# An antibody interface with a replication-relaxation family protein

The starting design is an antibody Fv whose heavy-chain loops lie along a largely helical face of the target, with the light chain alongside. The target is a replication-relaxation family protein from Actinomycetes, or possibly one domain of it. All structures and binding changes described here are computational predictions, not experimental observations.

Target sequence: MQLGHTIGCNGLFTNLIRHSRQLGATGRLTAWWSATRCGRHWGDIVNPDGYGRWQQRGREVEWFVEFDFGTEQLSRLAVKLTRYARLAETTGITTPVLMWFPTAAREAHARQTLADAQRALDQPAHVPIATTSAETAADPLDMTAARWRPVGDTGNNGRTPLADLPTLWPGLPAPANLGDHRPASSDPTRPRFGLVAPSPLPPPSPSWRRTA

Starting design: VH: QVQLQQSDAELVKPGASVKISCKASGYTFIWFDMHWAKQKPEQGLEWIGYIEPYDGKTKYNEKFKGKATLTADKSSSTAYMQLNSLTSEDSAVYFCKRNQPRHWGQGTTLTVSS VL: DIQMTQSPASLSVSVGETVTITCRASENIGKGLAWYQQKQGKSPQLLVYAANKLADGVPSRFSGSGSGTQYSLKINSLQSEDFGSYYCQHSHGLPYTFGGGTRLEIK

The two are predicted to dock like this:
Amino acid sequence: MQLGHTIGCNGLFTNLIRHSRQLGATGRLTAWWSATRCGRHWGDIVNPDGYGRWQQRGREVEWFVEFDFGTEQLSRLAVKLTRYARLAETTGITTPVLMWFPTAAREAHARQTLADAQRALDQPAHVPIATTSAETAADPLDMTAARWRPVGDTGNNGRTPLADLPTLWPGLPAPANLGDHRPASSDPTRPRFGLVAPSPLPPPSPSWRRTA
Amino acid sequence: QVQLQQSDAELVKPGASVKISCKASGYTFIWFDMHWAKQKPEQGLEWIGYIEPYDGKTKYNEKFKGKATLTADKSSSTAYMQLNSLTSEDSAVYFCKRNQPRHWGQGTTLTVSS
Amino acid sequence: DIQMTQSPASLSVSVGETVTITCRASENIGKGLAWYQQKQGKSPQLLVYAANKLADGVPSRFSGSGSGTQYSLKINSLQSEDFGSYYCQHSHGLPYTFGGGTRLEIK
């Protein structure tokens, strides 16, 4: 159901906000784009369910998220992967795609299809993908947990925390404004062609923020 | 291993319609978009549009709306382009092209002659 | 529509020379530019994608460069098999227009 899908995907982001409010927290959500906002930017190519950035220990990571309820055919995931490949070729955006599945069994089946589709691309490295399931960690919506498993031949099939995603794909550029690195083009008129969120939108105002 | 085999050259009269085929092999047809382009003698290439074979969704260059109709048959892994109300301006070589990787069919020559 | 202005329209050159072909886009197209080679009677073949990435099997004497609205294809030390036509195409939004082409001929 589309309403349940939106609430579920939003739960990933509200969980990150809750995590950042815990005593001693070292992480902060620095961007949260809705599916609607993603659609306004890239909708002629691909519609991610969301886009996020997470800052922890002086490092910032970024991702697209795809939230699956298990009701769509696996070939639809493969088609969407090829849309991310087109995004990369058109804009230079190679932001990792994090895919959330409702069950471990669904994740396992999806991973086979995703691996086949990724291998069929001109540049598989342009579409970095990691998967998880609701069953992978005790809190189904805790993106910070060691739950993210890369698709493809990375030599490591373990689960990685959100903050450590860059270690899975060391050739990927850092998010814009994290450091001094830019894509090979240093044309100042092109920040929106490497994925640069405009000034990060503040997270929606959760109830914990209103009491601070 | 990716192959895009287009239908044979066509000679047709003005006002007729033609349907050019593009049969795909060596990959999963429904995962990738199929594009079409027109090339007239001594002129460059024009992009016509694409089809997403998975669900039949199409996008067209506005110049070709009403002229071209793109379809796909999943069971035969074949994309089609129908051209309507033919004139001599439609005489050209037409190519199909896969989106990823970029692979072209061999071309289909269309001649519209009275 | 984004217009692609390709120059020169034709060149007569000798084997061993270095050639540069340019495309100018009417709007910023970022990395969304490809270069194709087409030999007479054949379909186009991809040379460069994403402005500066060589397609598999393309010799290193070819290189693509540029950003924003200005792009170039360079062929170092031209070989006899390099003669033919060259086209750029953008993929930044619909329609995906081509440049007018460059015919490269033996001098």

Residues are numbered sequentially along each chain. Heavy-chain Trp31 packs against target Ala78, Asp116 and Ala117 and hydrogen-bonds to Ser75 and, through the backbone, Thr82. Heavy-chain Asp33, Glu52 and Arg102 form salt bridges with target Arg86, Arg83 and Glu89, respectively. Light-chain Gly32 makes a backbone hydrogen bond with target Thr90.

Each variant is built on and compared with the reference, the best design so far, which is initially the starting design.

## Around target Arg83 and Arg86

Heavy-chain Y50V leaves predicted binding essentially unchanged. Tyr50, in CDR-H2, only grazes target Asp44 and Arg86, and the smaller valine makes no lasting contact. The ring apparently contributes little, and the reference stands.

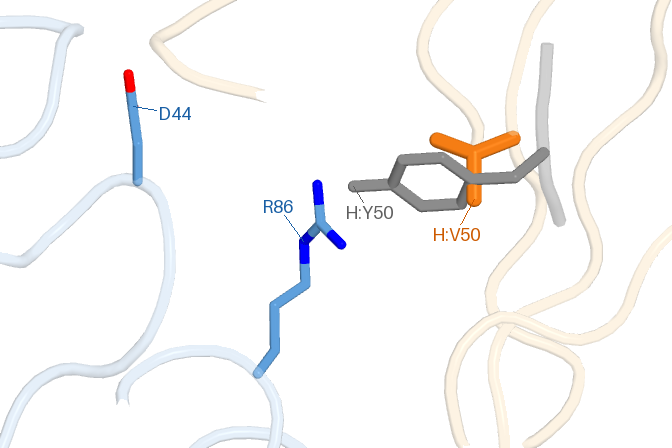
Heavy-chain Y50V beside target Asp44 and Arg86, with the old side chain in gray, the new one in orange and target residues in blue. Dashes in these pictures mark polar contacts in a single prediction; a bond that most other predictions lack is treated as absent in the text.

Heavy-chain E52W + light-chain G32S gives a much poorer predicted binder. The variant cannot be placed on the target with confidence, so its contacts are unknown. Tryptophan cannot reproduce the Glu52 salt bridge to target Arg83, and serine adds a side chain where Gly32 of CDR-L1 approaches target Thr90. Either change could be responsible.

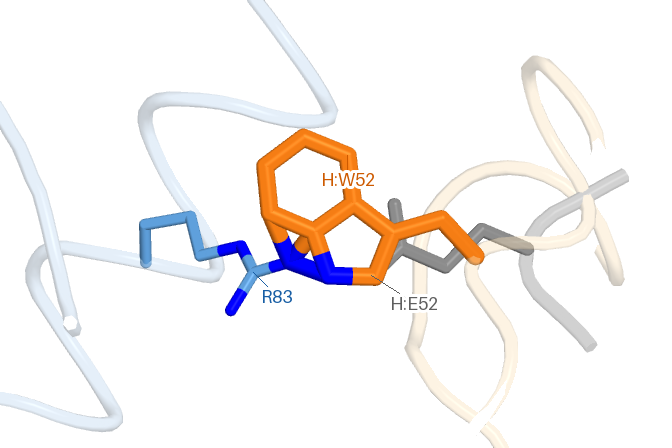
Heavy-chain E52W with target Arg83.

## The heavy-chain loops and their light-chain neighbors

With heavy-chain I30L + Y50H, predicted binding is about the same. Ile30, in CDR-H1, brushes target Ser75 and Val79, whereas leucine brushes only Val79, and His50 has no persistent partner. Both positions seem peripheral. New contacts from light-chain Lys31 to target Thr90 and light-chain Tyr49 to target Asp122 bring no net gain.

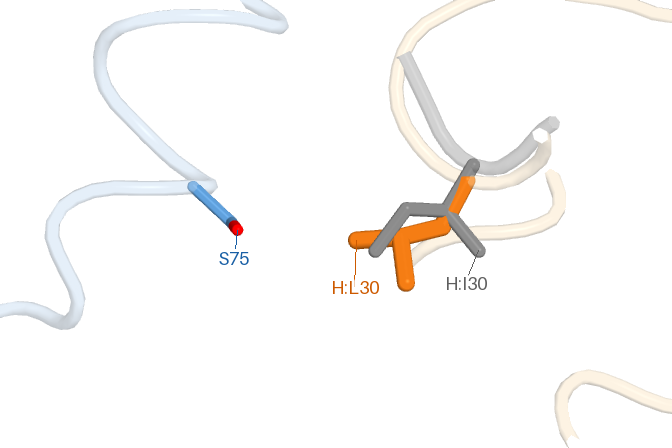
Heavy-chain I30L near target Ser75.

Predicted binding is reduced by heavy-chain Q100V + light-chain G30V. In CDR-H3, Gln100 hydrogen-bonds to target Glu89, while valine, lacking a polar group, rests against Ala85 and Arg86. Light-chain position 30 trades a marginal contact with target Phe193 for one with Thr90. A poor fit of either branched side chain might explain the loss.

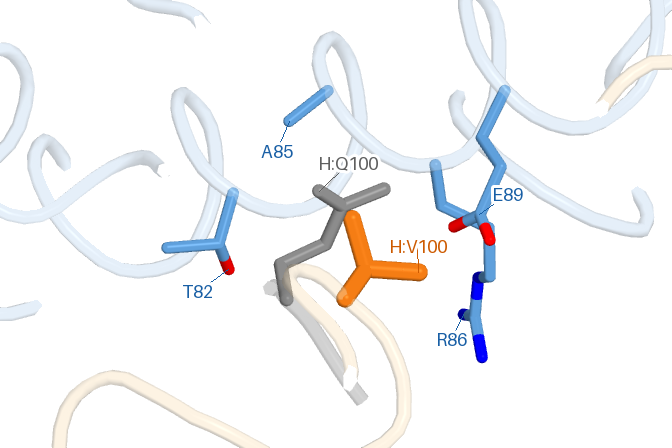
Heavy-chain Q100V with target Thr82, Ala85, Arg86 and Glu89, the old binder overlaid on the new pose.

Heavy-chain W31Q + N99W sharply reduces predicted binding. Gln31 retains the contact with target Ala78 and the backbone bond to Thr82, but loses Ser75, Asp116 and Ala117. Heavy-chain Tyr54 also stops packing on target Ser75. Trp99 packs against and hydrogen-bonds to target Glu89, where Asn99 had no stable partner. Losing the broad indole that spans two helices is a plausible cause, although the added bulk in CDR-H3 may also matter.

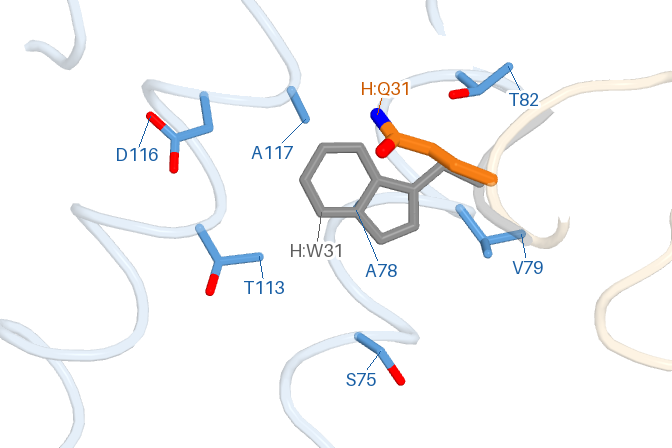
Heavy-chain W31Q among target Ser75, Ala78, Val79, Thr82, Thr113, Asp116 and Ala117.

For heavy-chain Y50H + light-chain N28F, predicted binding is effectively unchanged. His50 only skims target Arg86, and Phe28 gives up the contact that Asn28 made with target Phe193. Elsewhere, light-chain Ala50 meets target Glu89 and light-chain Tyr96 hydrogen-bonds to target Arg86. The Phe193 contact therefore seems dispensable, or readily offset.

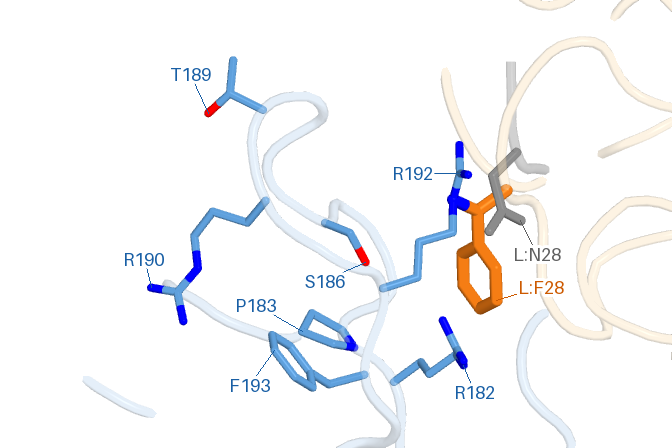
Light-chain N28F near target residues including Arg190, Arg192 and Phe193.

## Around target Arg86, Glu89 and Thr90

Heavy-chain Q100H has no appreciable effect on predicted binding. Histidine gives up the hydrogen bond to target Glu89 and settles against Leu121 and Asp122, the latter now also touched by light-chain Tyr49. The glutamine's bond is evidently replaceable, so its loss alone is unlikely to explain the earlier valine variant.

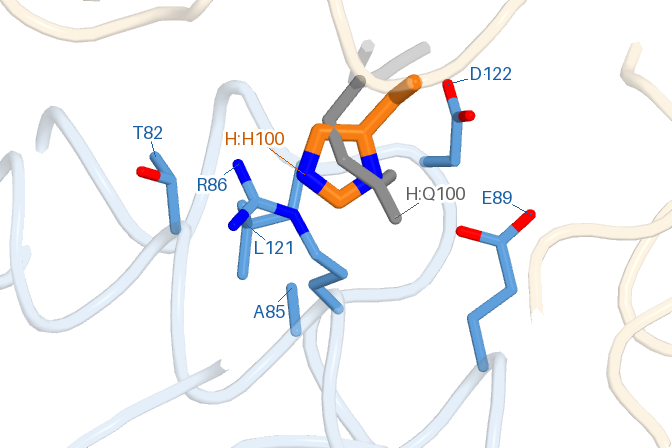
Heavy-chain Q100H with target residues including Glu89, Leu121 and Asp122.

Heavy-chain D33E + light-chain Y49H also leaves predicted binding about level. Glu33, in CDR-H1, preserves the salt bridge to target Arg86 and adds packing against it. At framework position 49, histidine loses tyrosine's hydrogen bond to target Gln123 but packs on Gln123 and Asp122. Keeping an acid and a ring probably conserves what matters, even though heavy-chain Lys57 now lies close to the like-charged target Arg83.

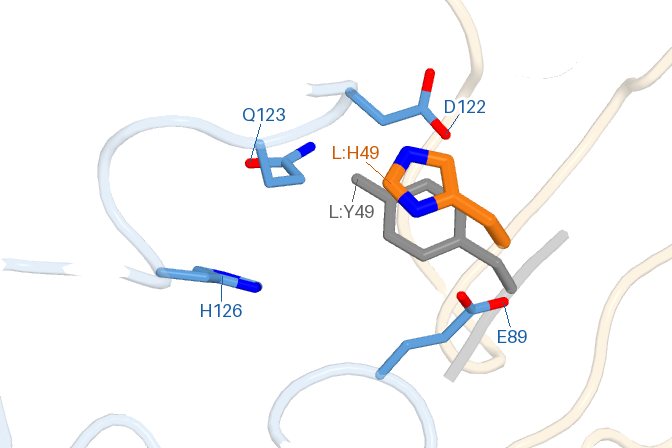
Light-chain Y49H with target Glu89, Asp122, Gln123 and His126.

The combination heavy-chain D33Y + light-chain S91G is a far poorer predicted binder. Tyr33 packs against target Arg83 and Arg86 and hydrogen-bonds to Arg86, but the salt bridge is gone. In CDR-L3, Ser91 lightly touches target Glu89 and Thr90, and glycine only Thr90. Since glutamate was tolerated at position 33, the arginines probably favor a negative charge, though a more flexible light-chain loop could share the blame.

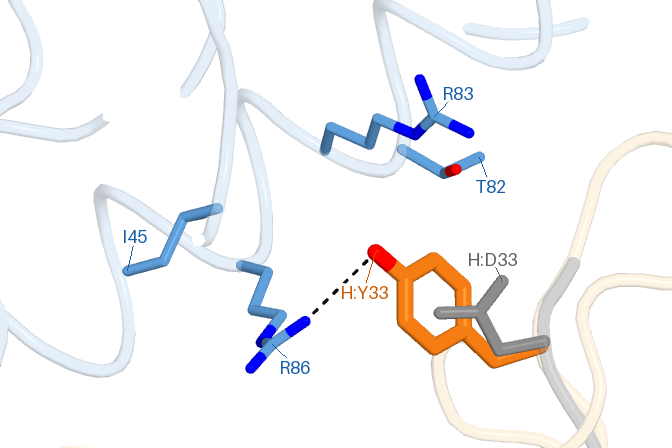
Heavy-chain D33Y with target Ile45, Thr82, Arg83 and Arg86.

Light-chain G32F alone greatly reduces predicted binding. The ring packs on target Thr90 and Thr91, while the backbone bond to Thr90 disappears. A side chain this large probably obstructs the close approach of CDR-L1 to the end of the helix.

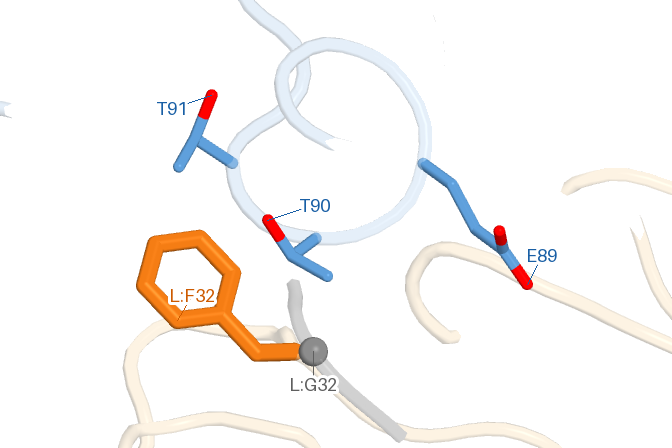
Light-chain G32F with target Glu89, Thr90 and Thr91.

## The two ends of the helical face

Heavy-chain Y54L improves predicted binding, and this variant becomes the reference. Tyr54, in CDR-H2, packs on target Ser75, Arg76 and Val79 and hydrogen-bonds to Gln73. Leucine keeps the packing without the hydrogen bond. Neighboring heavy-chain Asp55 gains a salt bridge to target Arg76, and light-chain Tyr49 and Ala50 now pack on target Glu89. The more compact hydrophobic residue may let the loop settle so that the charges can pair.

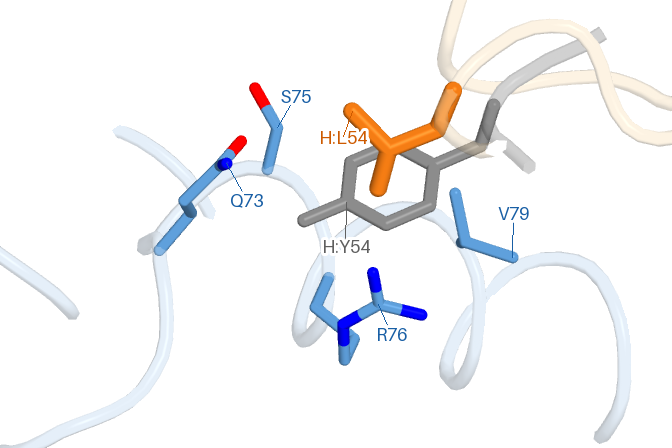
Heavy-chain Y54L with target Gln73, Ser75, Arg76 and Val79.

Against this reference, heavy-chain R102L is a much poorer predicted binder. The CDR-H3 salt bridge to target Glu89 is lost, and leucine finds no regular contact. New packing elsewhere, including heavy-chain Gln100 on target Arg86, does not compensate. Removing a positive charge from this acidic region, with no polar replacement, is the likely cost.

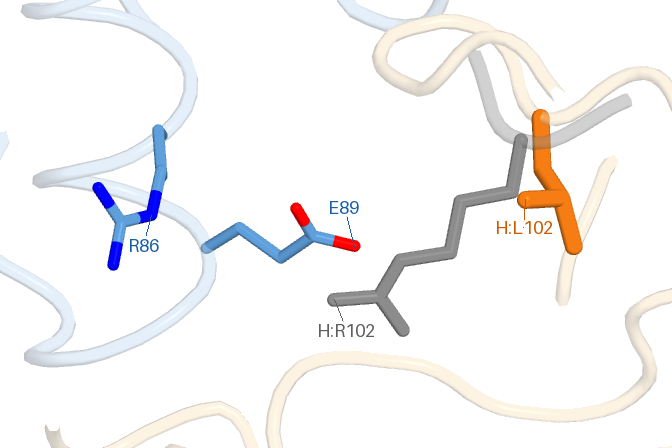
Heavy-chain R102L with target Arg86 and Glu89.

Light-chain Y49T reduces predicted binding. Tyrosine packs on target Glu89 and Gln123, whereas threonine only just reaches Glu89 and Asp122. A new contact between light-chain Lys53 and target His126 does not make up the difference. Together with the tolerated histidine, this suggests that the position needs the reach and flat surface of a ring.

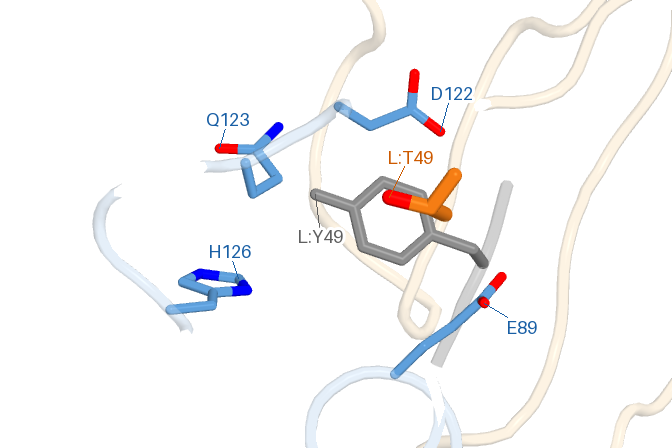
Light-chain Y49T with target Glu89, Asp122, Gln123 and His126.

## Between target Thr82, Glu89 and Asp122

Heavy-chain F32L yields a poorer predicted binder. Phe32, in CDR-H1, spans target Thr82 and Ala120, but leucine reaches only Thr82. The backbone bonds from heavy-chain Trp31 to target Thr82 and light-chain Gly32 to target Thr90 also vanish, as does light-chain Tyr49 packing on target Glu89. The ring may therefore help seat the whole Fv.

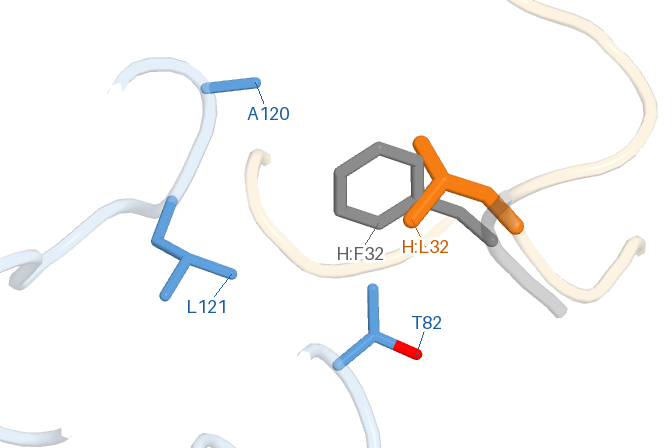
Heavy-chain F32L with target Thr82, Ala120 and Leu121.

With heavy-chain P101D, predicted binding is roughly unchanged, and the reference is retained. Like proline, aspartate at this CDR-H3 position packs on target Asp122, but it brings two negative charges together. Heavy-chain Gln100 and Arg102 lose their bonds to target Glu89. In exchange, Arg102 packs on target Asp122, heavy-chain Arg98 forms a salt bridge with it, and heavy-chain Phe32 reaches target Leu121. The gains and losses appear to cancel.

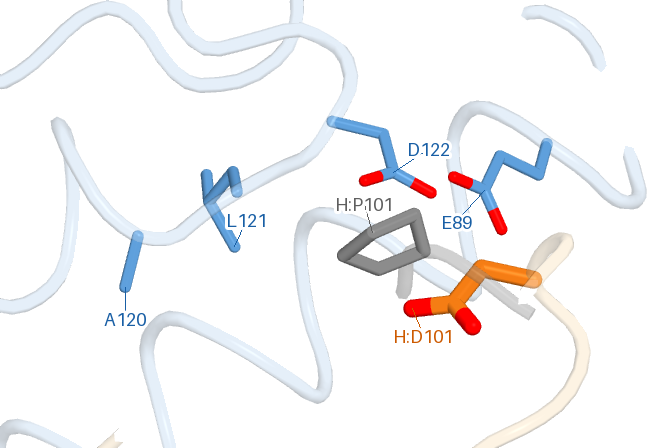
Heavy-chain P101D with target Glu89, Ala120, Leu121 and Asp122.

Predicted binding is improved by heavy-chain P101N + light-chain G32A, and both changes are carried forward. The pose shifts. Where proline lay against target Asp122, Asn101 packs on Glu89 and makes both side-chain and backbone hydrogen bonds to it, replacing the bonds from heavy-chain Gln100 and Arg102. Heavy-chain Arg98 pairs with target Asp122, heavy-chain Phe32 reaches target Leu121, and heavy-chain Asn99 bonds to the backbone of target Thr82. Light-chain Ala32 only brushes target Thr90, without glycine's backbone bond. A neutral amide plausibly suits this acidic region better than aspartate, but the contributions of the two changes cannot be separated.

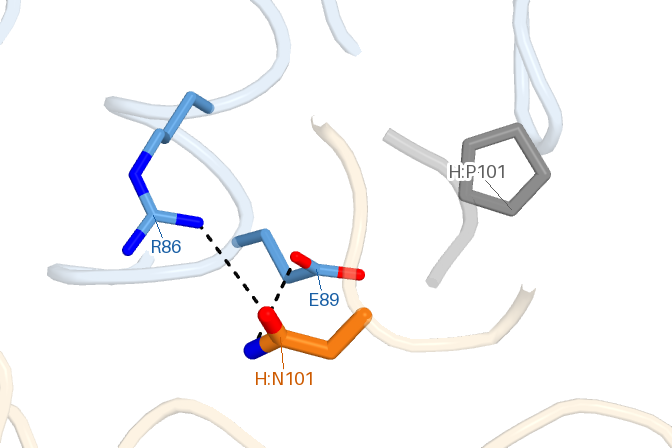
Heavy-chain P101N with target Arg86 and Glu89, the old binder overlaid on the new pose.

## The resulting interface

The best design overall carries heavy-chain Y54L + P101N + light-chain G32A. It is a far better predicted binder than the starting design, and its interface is modelled with confidence.

Final design: VH: QVQLQQSDAELVKPGASVKISCKASGYTFIWFDMHWAKQKPEQGLEWIGYIEPLDGKTKYNEKFKGKATLTADKSSSTAYMQLNSLTSEDSAVYFCKRNQNRHWGQGTTLTVSS VL: DIQMTQSPASLSVSVGETVTITCRASENIGKALAWYQQKQGKSPQLLVYAANKLADGVPSRFSGSGSGTQYSLKINSLQSEDFGSYYCQHSHGLPYTFGGGTRLEIK

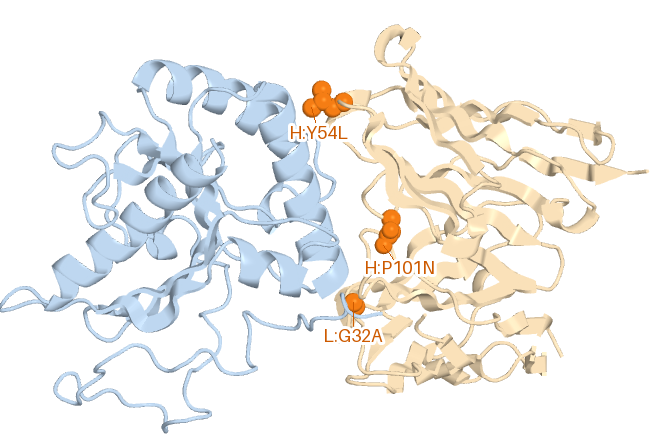
The whole final complex, with the target in pale blue, the binder in pale orange and the side chains that differ from the start as orange spheres.

The predictions favor aromatic residues at heavy-chain positions 31 and 32, covering the target between Ala78 and Thr82 on one helix and Asp116 to Ala120 on another. They also favor a compact hydrophobic residue at heavy-chain 54, against target Val79, and a ring at light-chain 49, near target Glu89.

The target's arginines appear to call for acids: in the final model, heavy-chain Asp33 and Glu52 both pair with Arg83, and heavy-chain Asp55 with Arg76. Target Glu89 and Asp122 suit hydrogen-bond donors and positive charges in CDR-H3, here Arg98, Asn101, Arg102 and His103. The exact pairings can change, as the redirection of Arg102 shows.

The predictions argue against shrinking the key rings, making heavy-chain 102 hydrophobic or putting bulk at light-chain 32, where glycine and alanine both fit. Less certainly, they disfavor replacing the acids at heavy-chain 33 and 52 with aromatics. The changes tried at heavy-chain 30 and 50 and light-chain 28 offer little predicted benefit.